Designing a nanobody against 2-hydroxychromene-2-carboxylate isomerase

The target is 2-hydroxychromene-2-carboxylate isomerase from Alphaproteobacteria.

Target sequence: MSNPVLFYFDFSSPYGYFAAQKIDETVADFGRRVTWKPIMLGAAMKETGNVLLVDQPIKGDYCRRDWNRLARYMEVPWTMPDKFPIATLAAARAFYWLDDGDPALARKFADAAFHAYFGEGTDITEAETVADIAEPLGVDRDALLTAVQDPAIKERLKIETTQALEAGVFGSPFVIIDGEPFWGSDRLWMIRRWLKSGGW

Starting nanobody, numbered sequentially rather than by an antibody scheme: QVQLAESGGGLVQPGGSLRLSCSASGGFGQFYIAGWYRQAPGKQRELVASIFNDSRGYTNYADSVKGRFTISRDNVEKRVYLEMNNLKPEDTAVYYCNAVRKLKHYWGQGTQVTVSS

This is the structural model for those sequences.
């Protein structure tokens, strides 16, 4: 059994949203599965002194142009949220809670959360909003609201974020395959070739 | 203003089948999720099935209907369907078409499904 492909992302990451559209299909032909790992990269970046690209004068303008262009090319919904970036603790916690019981459901939830935020421009900071997102997936509203306050779930997110940093994750999206790191939504073509050839 | 319209409800014997249909003014392309909910007398409205507007067409079903009901979308006819097979008396309810955009739910008027001997 091959090790899973690790897909690290922050729900508040536009390039994470674009990679999320394609990552599963990118590896599907190679008998590998993707393990989705939301993390709180914004908080981790503050601790290391890094500055978000969107907050840089010239690079921020480039990013906004690039996101629009990528959305058109990929033909995916795109609405730049009025509030960006945001803390996505509730969404990440909900993901890990669902993932413990039903990884496929957690994956559907992640798609829905990304769509709400970057597809439709909805602020997904609040747990009540996260519960609204999950309800059409058959997720009990009160159970989710309870779970995101569960100390074990809060600790799970903290551990996953710390482990990602220790593994060298410094941005979103970030894919690790057999120890080999790939940063950015523009590396999916390389990931596919890496899996096909066995590496180079 | 979004308008959803259901059709296909009715009276059917246990073990029978029905096909519900829902149309949306302007089609379903503006909605990320479409689905069916139902409400029996004296009970809360519950999700029956949902379908995502993406290339994979993810679907979800309530445990009580898995294996018996199938949700589908026809983009040419601009309709969402619920095929209901092997109907049971506990499936008796008003069935509502639902669609979601920016977390706002849009509802049809409902169509009665009655499963009775």
């Amino acid at each position: 059994m091959s090790n899973p492909v690790l897909f690290y992302f922050d729900f508040s990451s536009p390039y994470g949203y674009f990679a999320a559209q394609k990552i599963d299909e990118t590896v599907a032909d190679f008998g590998r599965r993707v393990t989705w790992k939301p993390i709180m990269l914004g908080a981790a970046m503050k601790e290391t002194g890094n500055v978000l690209l969107v907050d840089q004068p010239i690079k921020g303008d480039y990013c906004r142009r690039d996101w629009n262009r990528l959305a058109r090319y990929m033909e995916v919904p795109w609405t730049m949220p009025d509030k960006f970036p945001i803390a996505t603790l509730a969404a990440a916690r909900a993901f890990y809670w669902l993932d413990d019981g039903d990884p496929a459901l957690a994956r559907k939830f992640a798609d829905a959360a990304f769509h709400a935020y970057f597809g439709e421009g909805t602020d997904i900071t609040e747990a009540e909003t996260v519960a609204d997102i999950a309800e059409p997936l058959g997720v009990d509203r009160d159970a989710l609201l309870t779970a995101v306050q569960d100390p074990a779930i809060k600790e799970r997110l903290k551990i996953e974020t710390t482990q990602a940093l220790e593994a060298g994750v410094f941005g979103s999206p970030f894919v690790i395959i057999d120890g080999e790191p790939f940063w950015g939504s523009d590396r999916l073509w390389m990931i596919r070739r890496w899996l096909k050839s066995g590496g180079w | 203003q979004v308008q959803l319209a259901e059709s296909g409800g009715g009276l059917v014997q246990p073990g029978g089948s029905l096909r519900l249909s829902c149309s949306a003014s302007g089609g379903f392309g503006q909605f990320y999720i479409a689905g069916w909910y139902r409400q029996a007398p004296g009970k809360q409205r519950e999700l029956v099935a949902s379908i995502f507007n993406d290339s994979r067409g993810y679907t979800n079903y309530a445990d009580s209907v898995k294996g018996r009901f199938t949700i589908s979308r026809d983009n040419v006819e601009k309709r969402v369907y619920l095929e209901m097979n092997n109907l049971k008396p506990e499936d008796t309810a008003v069935y509502y078409c639902n669609a979601v955009r920016k977390l706002k739910h849009y509802w049809g008027q409902g169509t009665q499904v009655t499963v009775s001997s």

All structures and outcomes here are computed predictions, and none has been tested by experiment.

The first trial is R101->H, in the binder's CDR3, where the arginine only grazes target E120. With this substitution, the binder is predicted to bind the target better. Histidine also only grazes E120, so the local contacts do not explain the gain, although binder F52 now packs against target A112. H101 joins the parent sequence, the best design so far, on which each new trial builds.

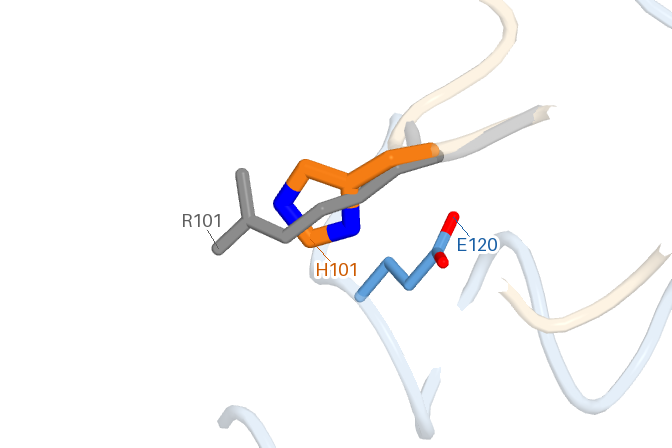
R101->H beside target E120, with the old side chain in gray, the new one in orange and target residues in blue. Throughout, dashed lines are the polar contacts of just the one model drawn; the text counts only contacts that most of the models share.

Next is D54->F in CDR2. The aspartate sits close to target D111, which is also negatively charged. The takeaway for D54->F is that predicted binding holds steady. Phenylalanine packs against target P77 and H115, and binder Y32 gains a hydrogen bond to the backbone of target A112. Removing the charge and adding these contacts apparently brings no net benefit, and the parent sequence keeps D54.

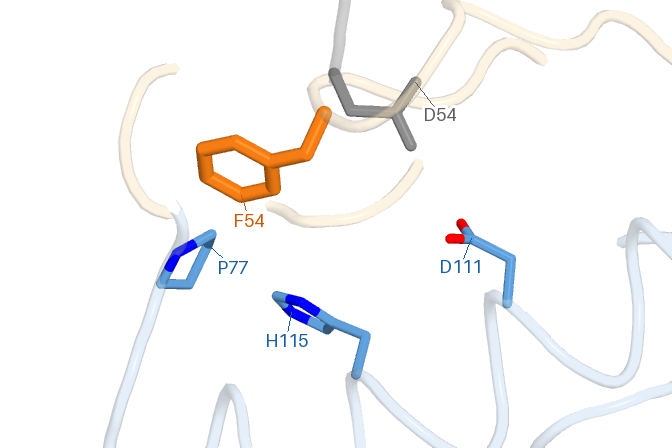
D54->F with target P77, D111 and H115.

I33->H changes a CDR1 residue that rests on target P136. In the prediction, it greatly destabilizes the complex. Histidine still meets P136, but contacts shift around it: binder F52 trades target K108 and A112 for P136, and binder Y37 stops packing against target E135. The nonpolar proline ring probably suits isoleucine better than a polar imidazole. I33 stays.

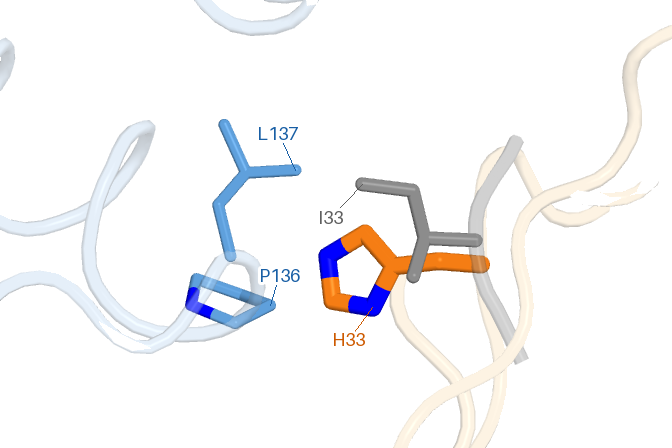
I33->H with target P136 and L137.

G29->S/R56->K alters two loops. G29 in CDR1 has no lasting target contact, while R56 in CDR2 forms a salt bridge with target D111 and a hydrogen bond to the backbone of target A20. Once both substitutions are in the sequence, affinity is expected to be about the same. Serine likewise finds no stable partner, and lysine keeps both interactions while adding packing against target Q21. One long, positive side chain seems able to replace another. Neither substitution is carried forward.

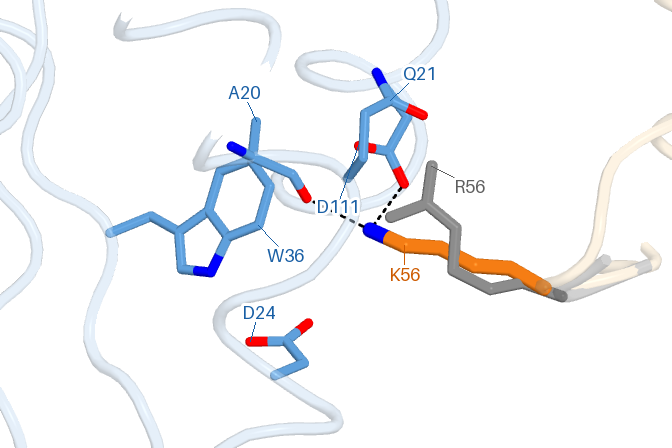
R56->K with target A20, Q21, D24 and D111.

L103->K replaces a CDR3 leucine that lies against target T122 and I133. This variant is predicted to be a far worse binder than the parent sequence. It cannot be placed reliably on the target, so there are no new contacts to interpret. One plausible cost is bringing a charge up against the nonpolar I133. Leucine is retained.

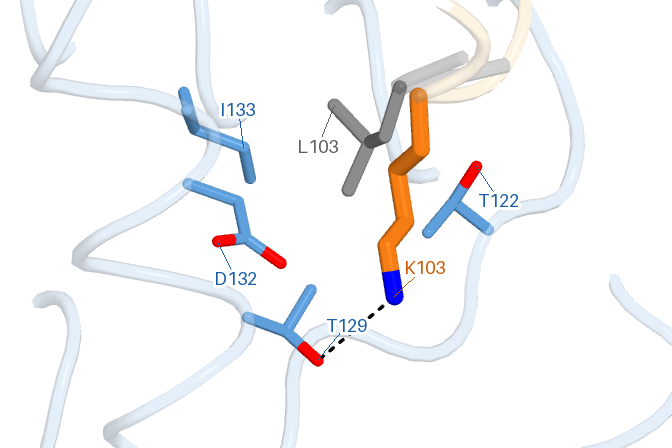
L103->K with target T122, T129, D132 and I133.

R56->H returns to the arginine that engages target D111 and the A20 backbone. If this substitution is made, the binder is predicted to bind about equally well. Histidine gives up the salt bridge and the A20 contact but hydrogen bonds to D111, which suggests that a polar link to this aspartate can suffice. The parent sequence keeps R56.

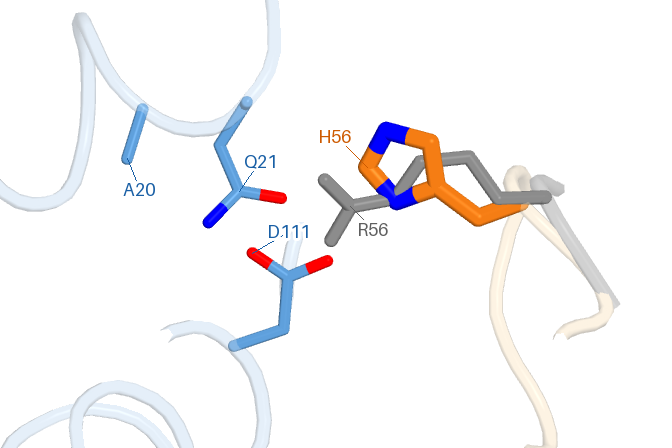
R56->H with target A20, Q21 and D111.

In Y32->V/S50->F, the original CDR1 tyrosine packs against target A112 and H115, and the CDR2 serine hydrogen bonds to the backbone of target P136. Here the takeaway is that predicted binding deteriorates sharply. No dependable binding arrangement emerges. Valine may be too small to replace the ring, or phenylalanine too large for the serine's place, but this trial cannot separate the two effects. Both substitutions are dropped.

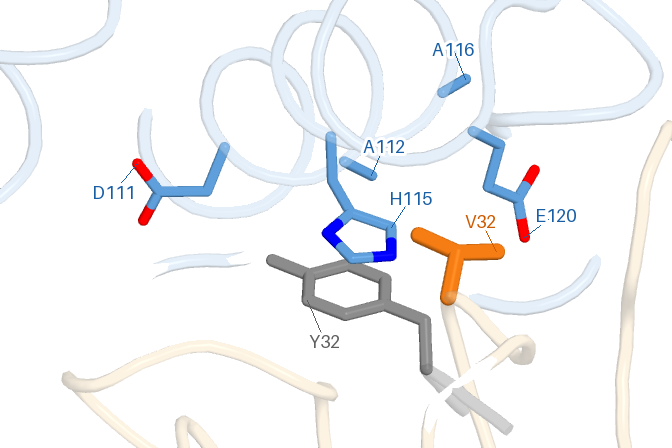
Y32->V with target D111, A112, H115, A116 and E120.

Y58->W enlarges a CDR2 aromatic residue that leans on target K108. The computed outcome is a more stable complex. Tryptophan spans target R107, K108 and D111. Nearby, binder Y32 gains a hydrogen bond to the backbone of target A112, while binder F52 loses its packing there. The broader ring probably helps by covering more of this helix, whose arginine and lysine offer long hydrocarbon stems. W58 enters the parent sequence.

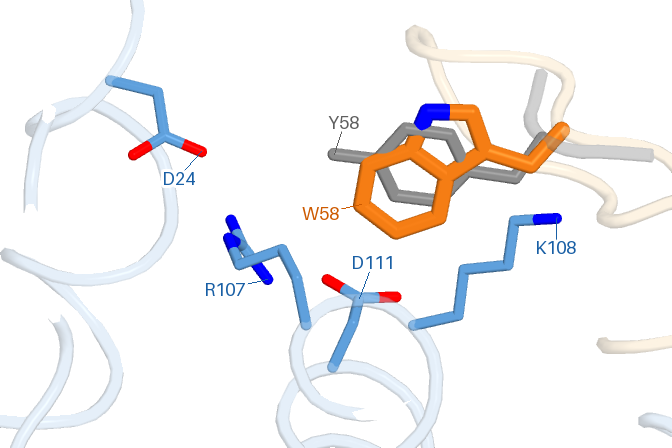
Y58->W with target D24, R107, K108 and D111.

The next trial is R56->Y. In the current parent sequence, the arginine hydrogen bonds to the backbones of target A20 and Q21 and pairs with target D111, while lying near the similarly charged target R107. With tyrosine in place, predicted affinity is much lower. The ring merely brushes these residues, along with target D24 and E25. Losing the polar links probably outweighs any relief from repulsion, and R56 stays.

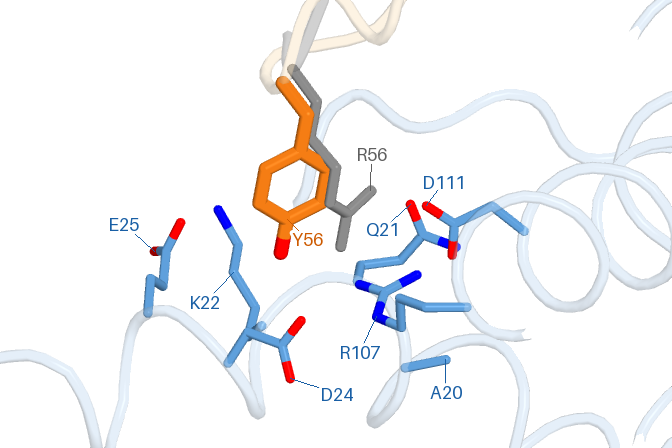
R56->Y with target A20, Q21, D24, E25, R107 and D111.

D54->S puts a small, neutral residue where the binder's aspartate faces target D111. In the prediction, this variant looks neither better nor worse than the parent sequence. Serine makes no persistent contact. Binder F52 gains packing against D111, while binder Y32 loses its hydrogen bonds to the backbones of target D111 and A112. As with phenylalanine, removing the charge seems insufficient, and the substitution is not kept.

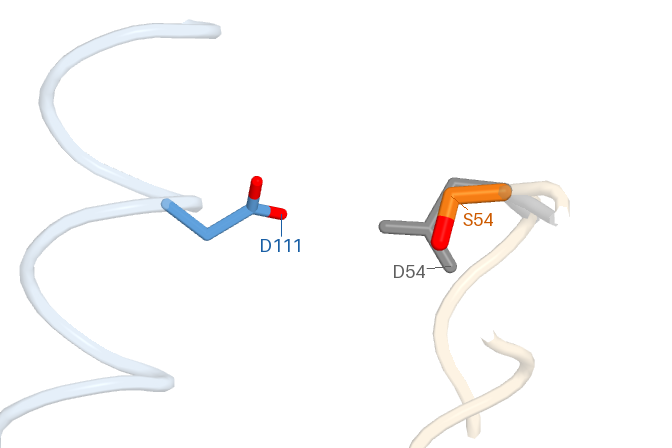
D54->S beside target D111.

R56->I exchanges the arginine, with its links to target A20, Q21 and D111, for a branched hydrocarbon. If it is made, the binder is expected to bind far worse. Isoleucine only skims target R107 and D111, and binder Y32 loses its bonds to the target backbone. Arginine, lysine and histidine all make a polar link to D111, whereas tyrosine and isoleucine do not, so that link is the likely requirement. The parent sequence is unchanged.

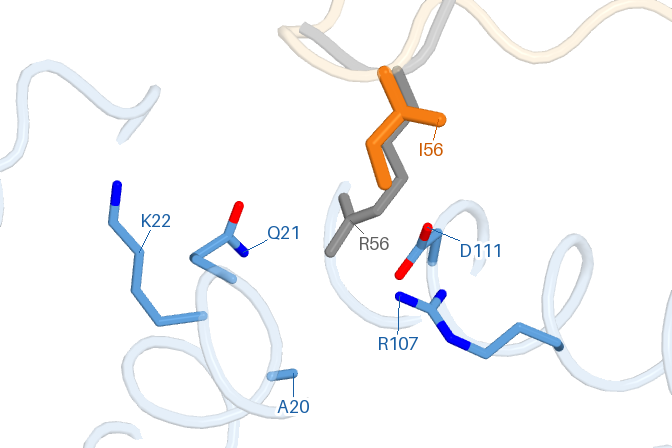
R56->I with target A20, Q21, R107 and D111.

L103->Y places an aromatic ring where the binder's leucine meets target T122 and I133. The takeaway is a large deterioration in modelled binding. Tyrosine keeps T122 but lies against target T129 and D132 instead of I133, and binder H105 picks up target P136. The ring may be too bulky to settle against I133, so L103 remains.

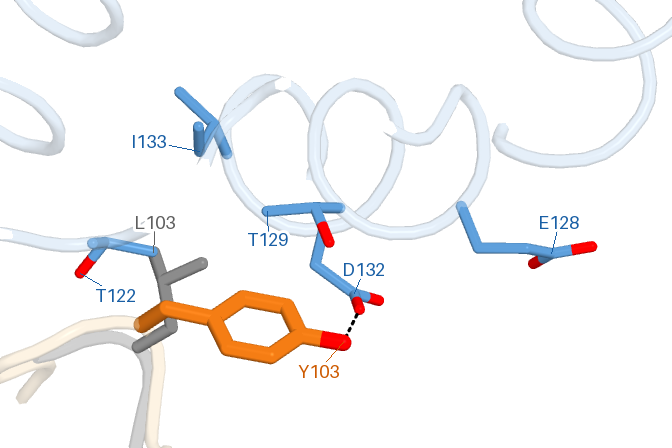
L103->Y with target T122, T129, D132 and I133.

W58->K replaces the binder ring that covers target R107, K108 and D111. The predicted outcome is a complex of about the same stability. Lysine still packs against K108 and forms a salt bridge with D111, which may compensate for the lost ring surface. Both residues reach D111, unlike the original tyrosine. The parent sequence keeps W58.

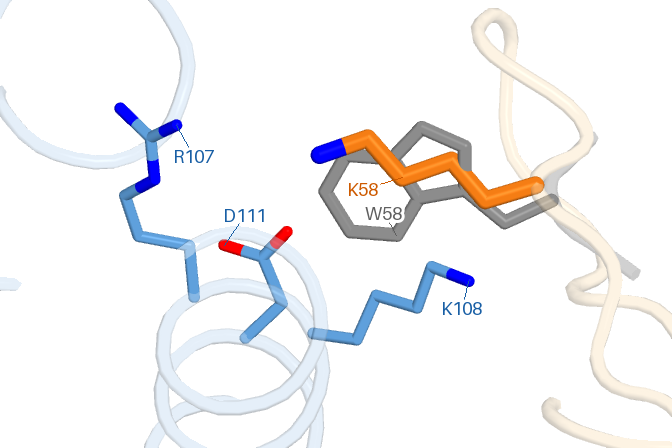
W58->K with target R107, K108 and D111.

A34->L/D54->N changes a CDR1 alanine with no stable target contact and the CDR2 aspartate beside target D111. Once the pair is in the sequence, predicted affinity is higher. L34 makes no stable contact either, but N54 hydrogen bonds to D111, and binder Y32 and F52 both gain packing on that residue. An amide can donate a hydrogen bond where a carboxylate would be repelled, which is a plausible explanation. However, leucine could act indirectly, so neither substitution can be credited alone. Both are carried forward.

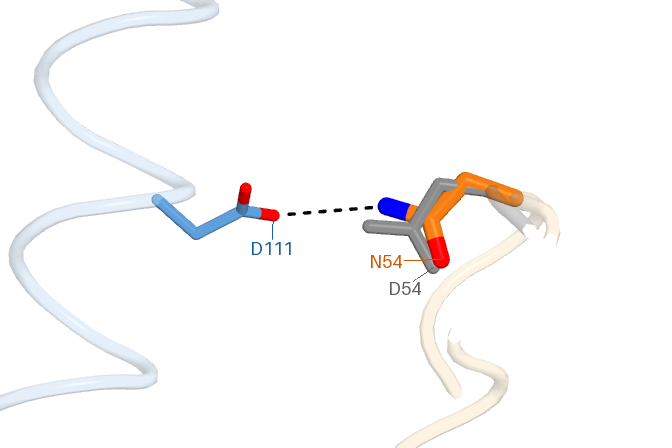
D54->N beside target D111.

S50->Q/T59->I alters two CDR2 residues. The serine bonds to the backbone of target P136, and the threonine's own backbone bonds to target K108. This variant is modelled as a much poorer binder than the parent sequence. Both bonds give way to glancing contacts, and binder Y37 loses its hydrogen bond and packing with target E135. The larger side chains may displace this face of the binder, though their separate roles are unknown. Neither is kept.

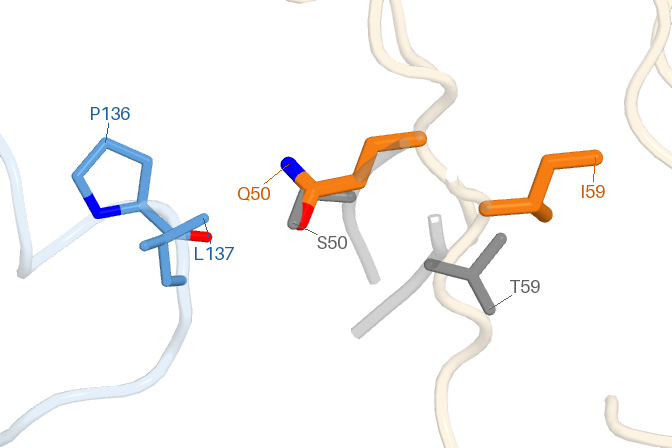
S50->Q/T59->I with target P136 and L137.

S50->I changes only the serine that bonds to target P136. With this substitution, the binder is predicted to bind worse. Isoleucine packs against target P136 and L137, but its side chain cannot hydrogen bond. In the binder's framework, Y37 loses target E135 and L47 loses P136. A small, polar residue at position 50 probably lets these neighbors sit close to the target, and serine stays.

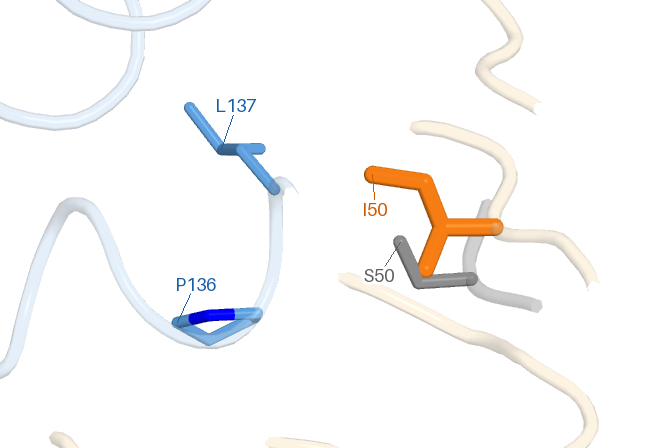
S50->I with target P136 and L137.

S50->I/L103->Q combines that substitution with a change to the leucine that contacts target T122 and I133. The takeaway is that predicted binding deteriorates relative to the parent sequence. I50 packs against target L137, and the same framework contacts disappear. Q103 hydrogen bonds to T122 and packs against target D132 and I133. Since S50->I alone also lowers predicted binding, glutamine may cost little, perhaps because it is uncharged and still reaches I133. The pair is discarded.

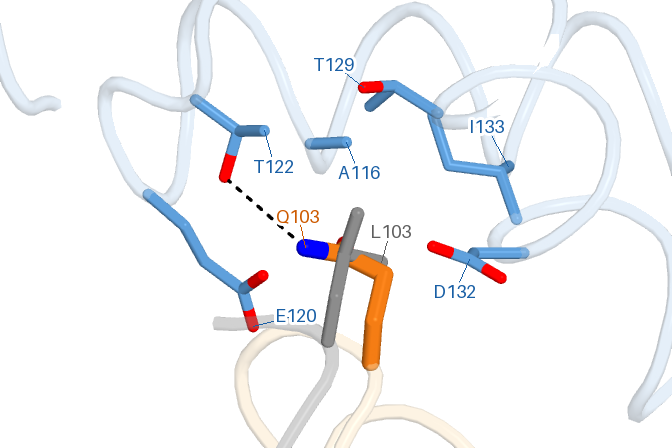
L103->Q with target T122, T129, D132 and I133.

In F52->V/H101->Y, the original CDR2 phenylalanine touches target K108, D111, A112 and L137, and the CDR3 histidine by now hydrogen bonds to target E120. The computed outcome leaves the stability of the complex about unchanged. Valine only grazes D111 and L137, while tyrosine packs against E120. Either the phenylalanine matters less than its contacts suggest, or the two substitutions offset each other. Neither is adopted.

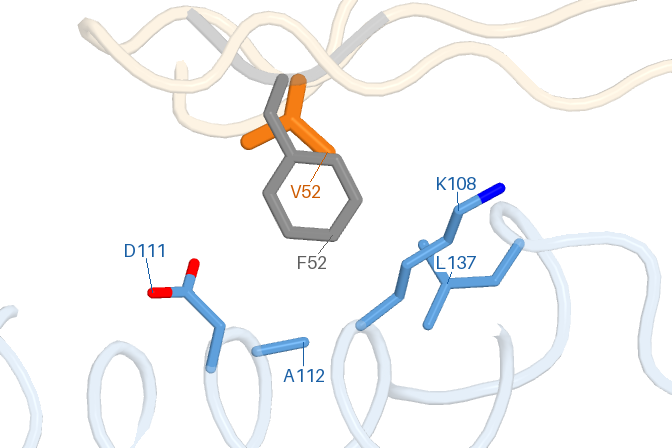
F52->V with target K108, D111, A112 and L137.

The best design overall carries A34->L/D54->N/Y58->W/R101->H. It is predicted to bind far better than the starting nanobody, and its interface is modelled with confidence.

Final sequence: QVQLAESGGGLVQPGGSLRLSCSASGGFGQFYILGWYRQAPGKQRELVASIFNNSRGWTNYADSVKGRFTISRDNVEKRVYLEMNNLKPEDTAVYYCNAVHKLKHYWGQGTQVTVSS

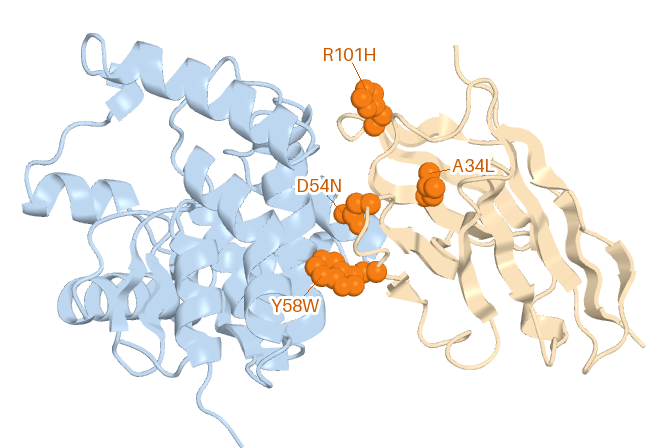
The whole final complex, with the target in pale blue, the binder in pale orange and the side chains that differ from the start as orange spheres.

The predictions favor a binder that surrounds target D111 with polar partners and packing. Binder position 56 does well with arginine, lysine or histidine, each of which bonds to that aspartate. Position 58 favors tryptophan over tyrosine, with lysine comparable to tryptophan. Asparagine at 54 is favored together with leucine at 34. Binder Y32 and F52 cover the same target helix, although neither is tested alone.

Around target E135 to L137, the predictions favor nonpolar I33 and small, hydrogen-bonding S50 in the binder, with framework Y37 and L47 held close. In CDR3, they favor histidine over arginine at 101, near target E120, and an uncharged, medium-sized residue such as leucine at 103, against target I133. The choices to avoid are histidine at 33, larger side chains at 50, tyrosine or isoleucine at 56, and lysine or tyrosine at 103.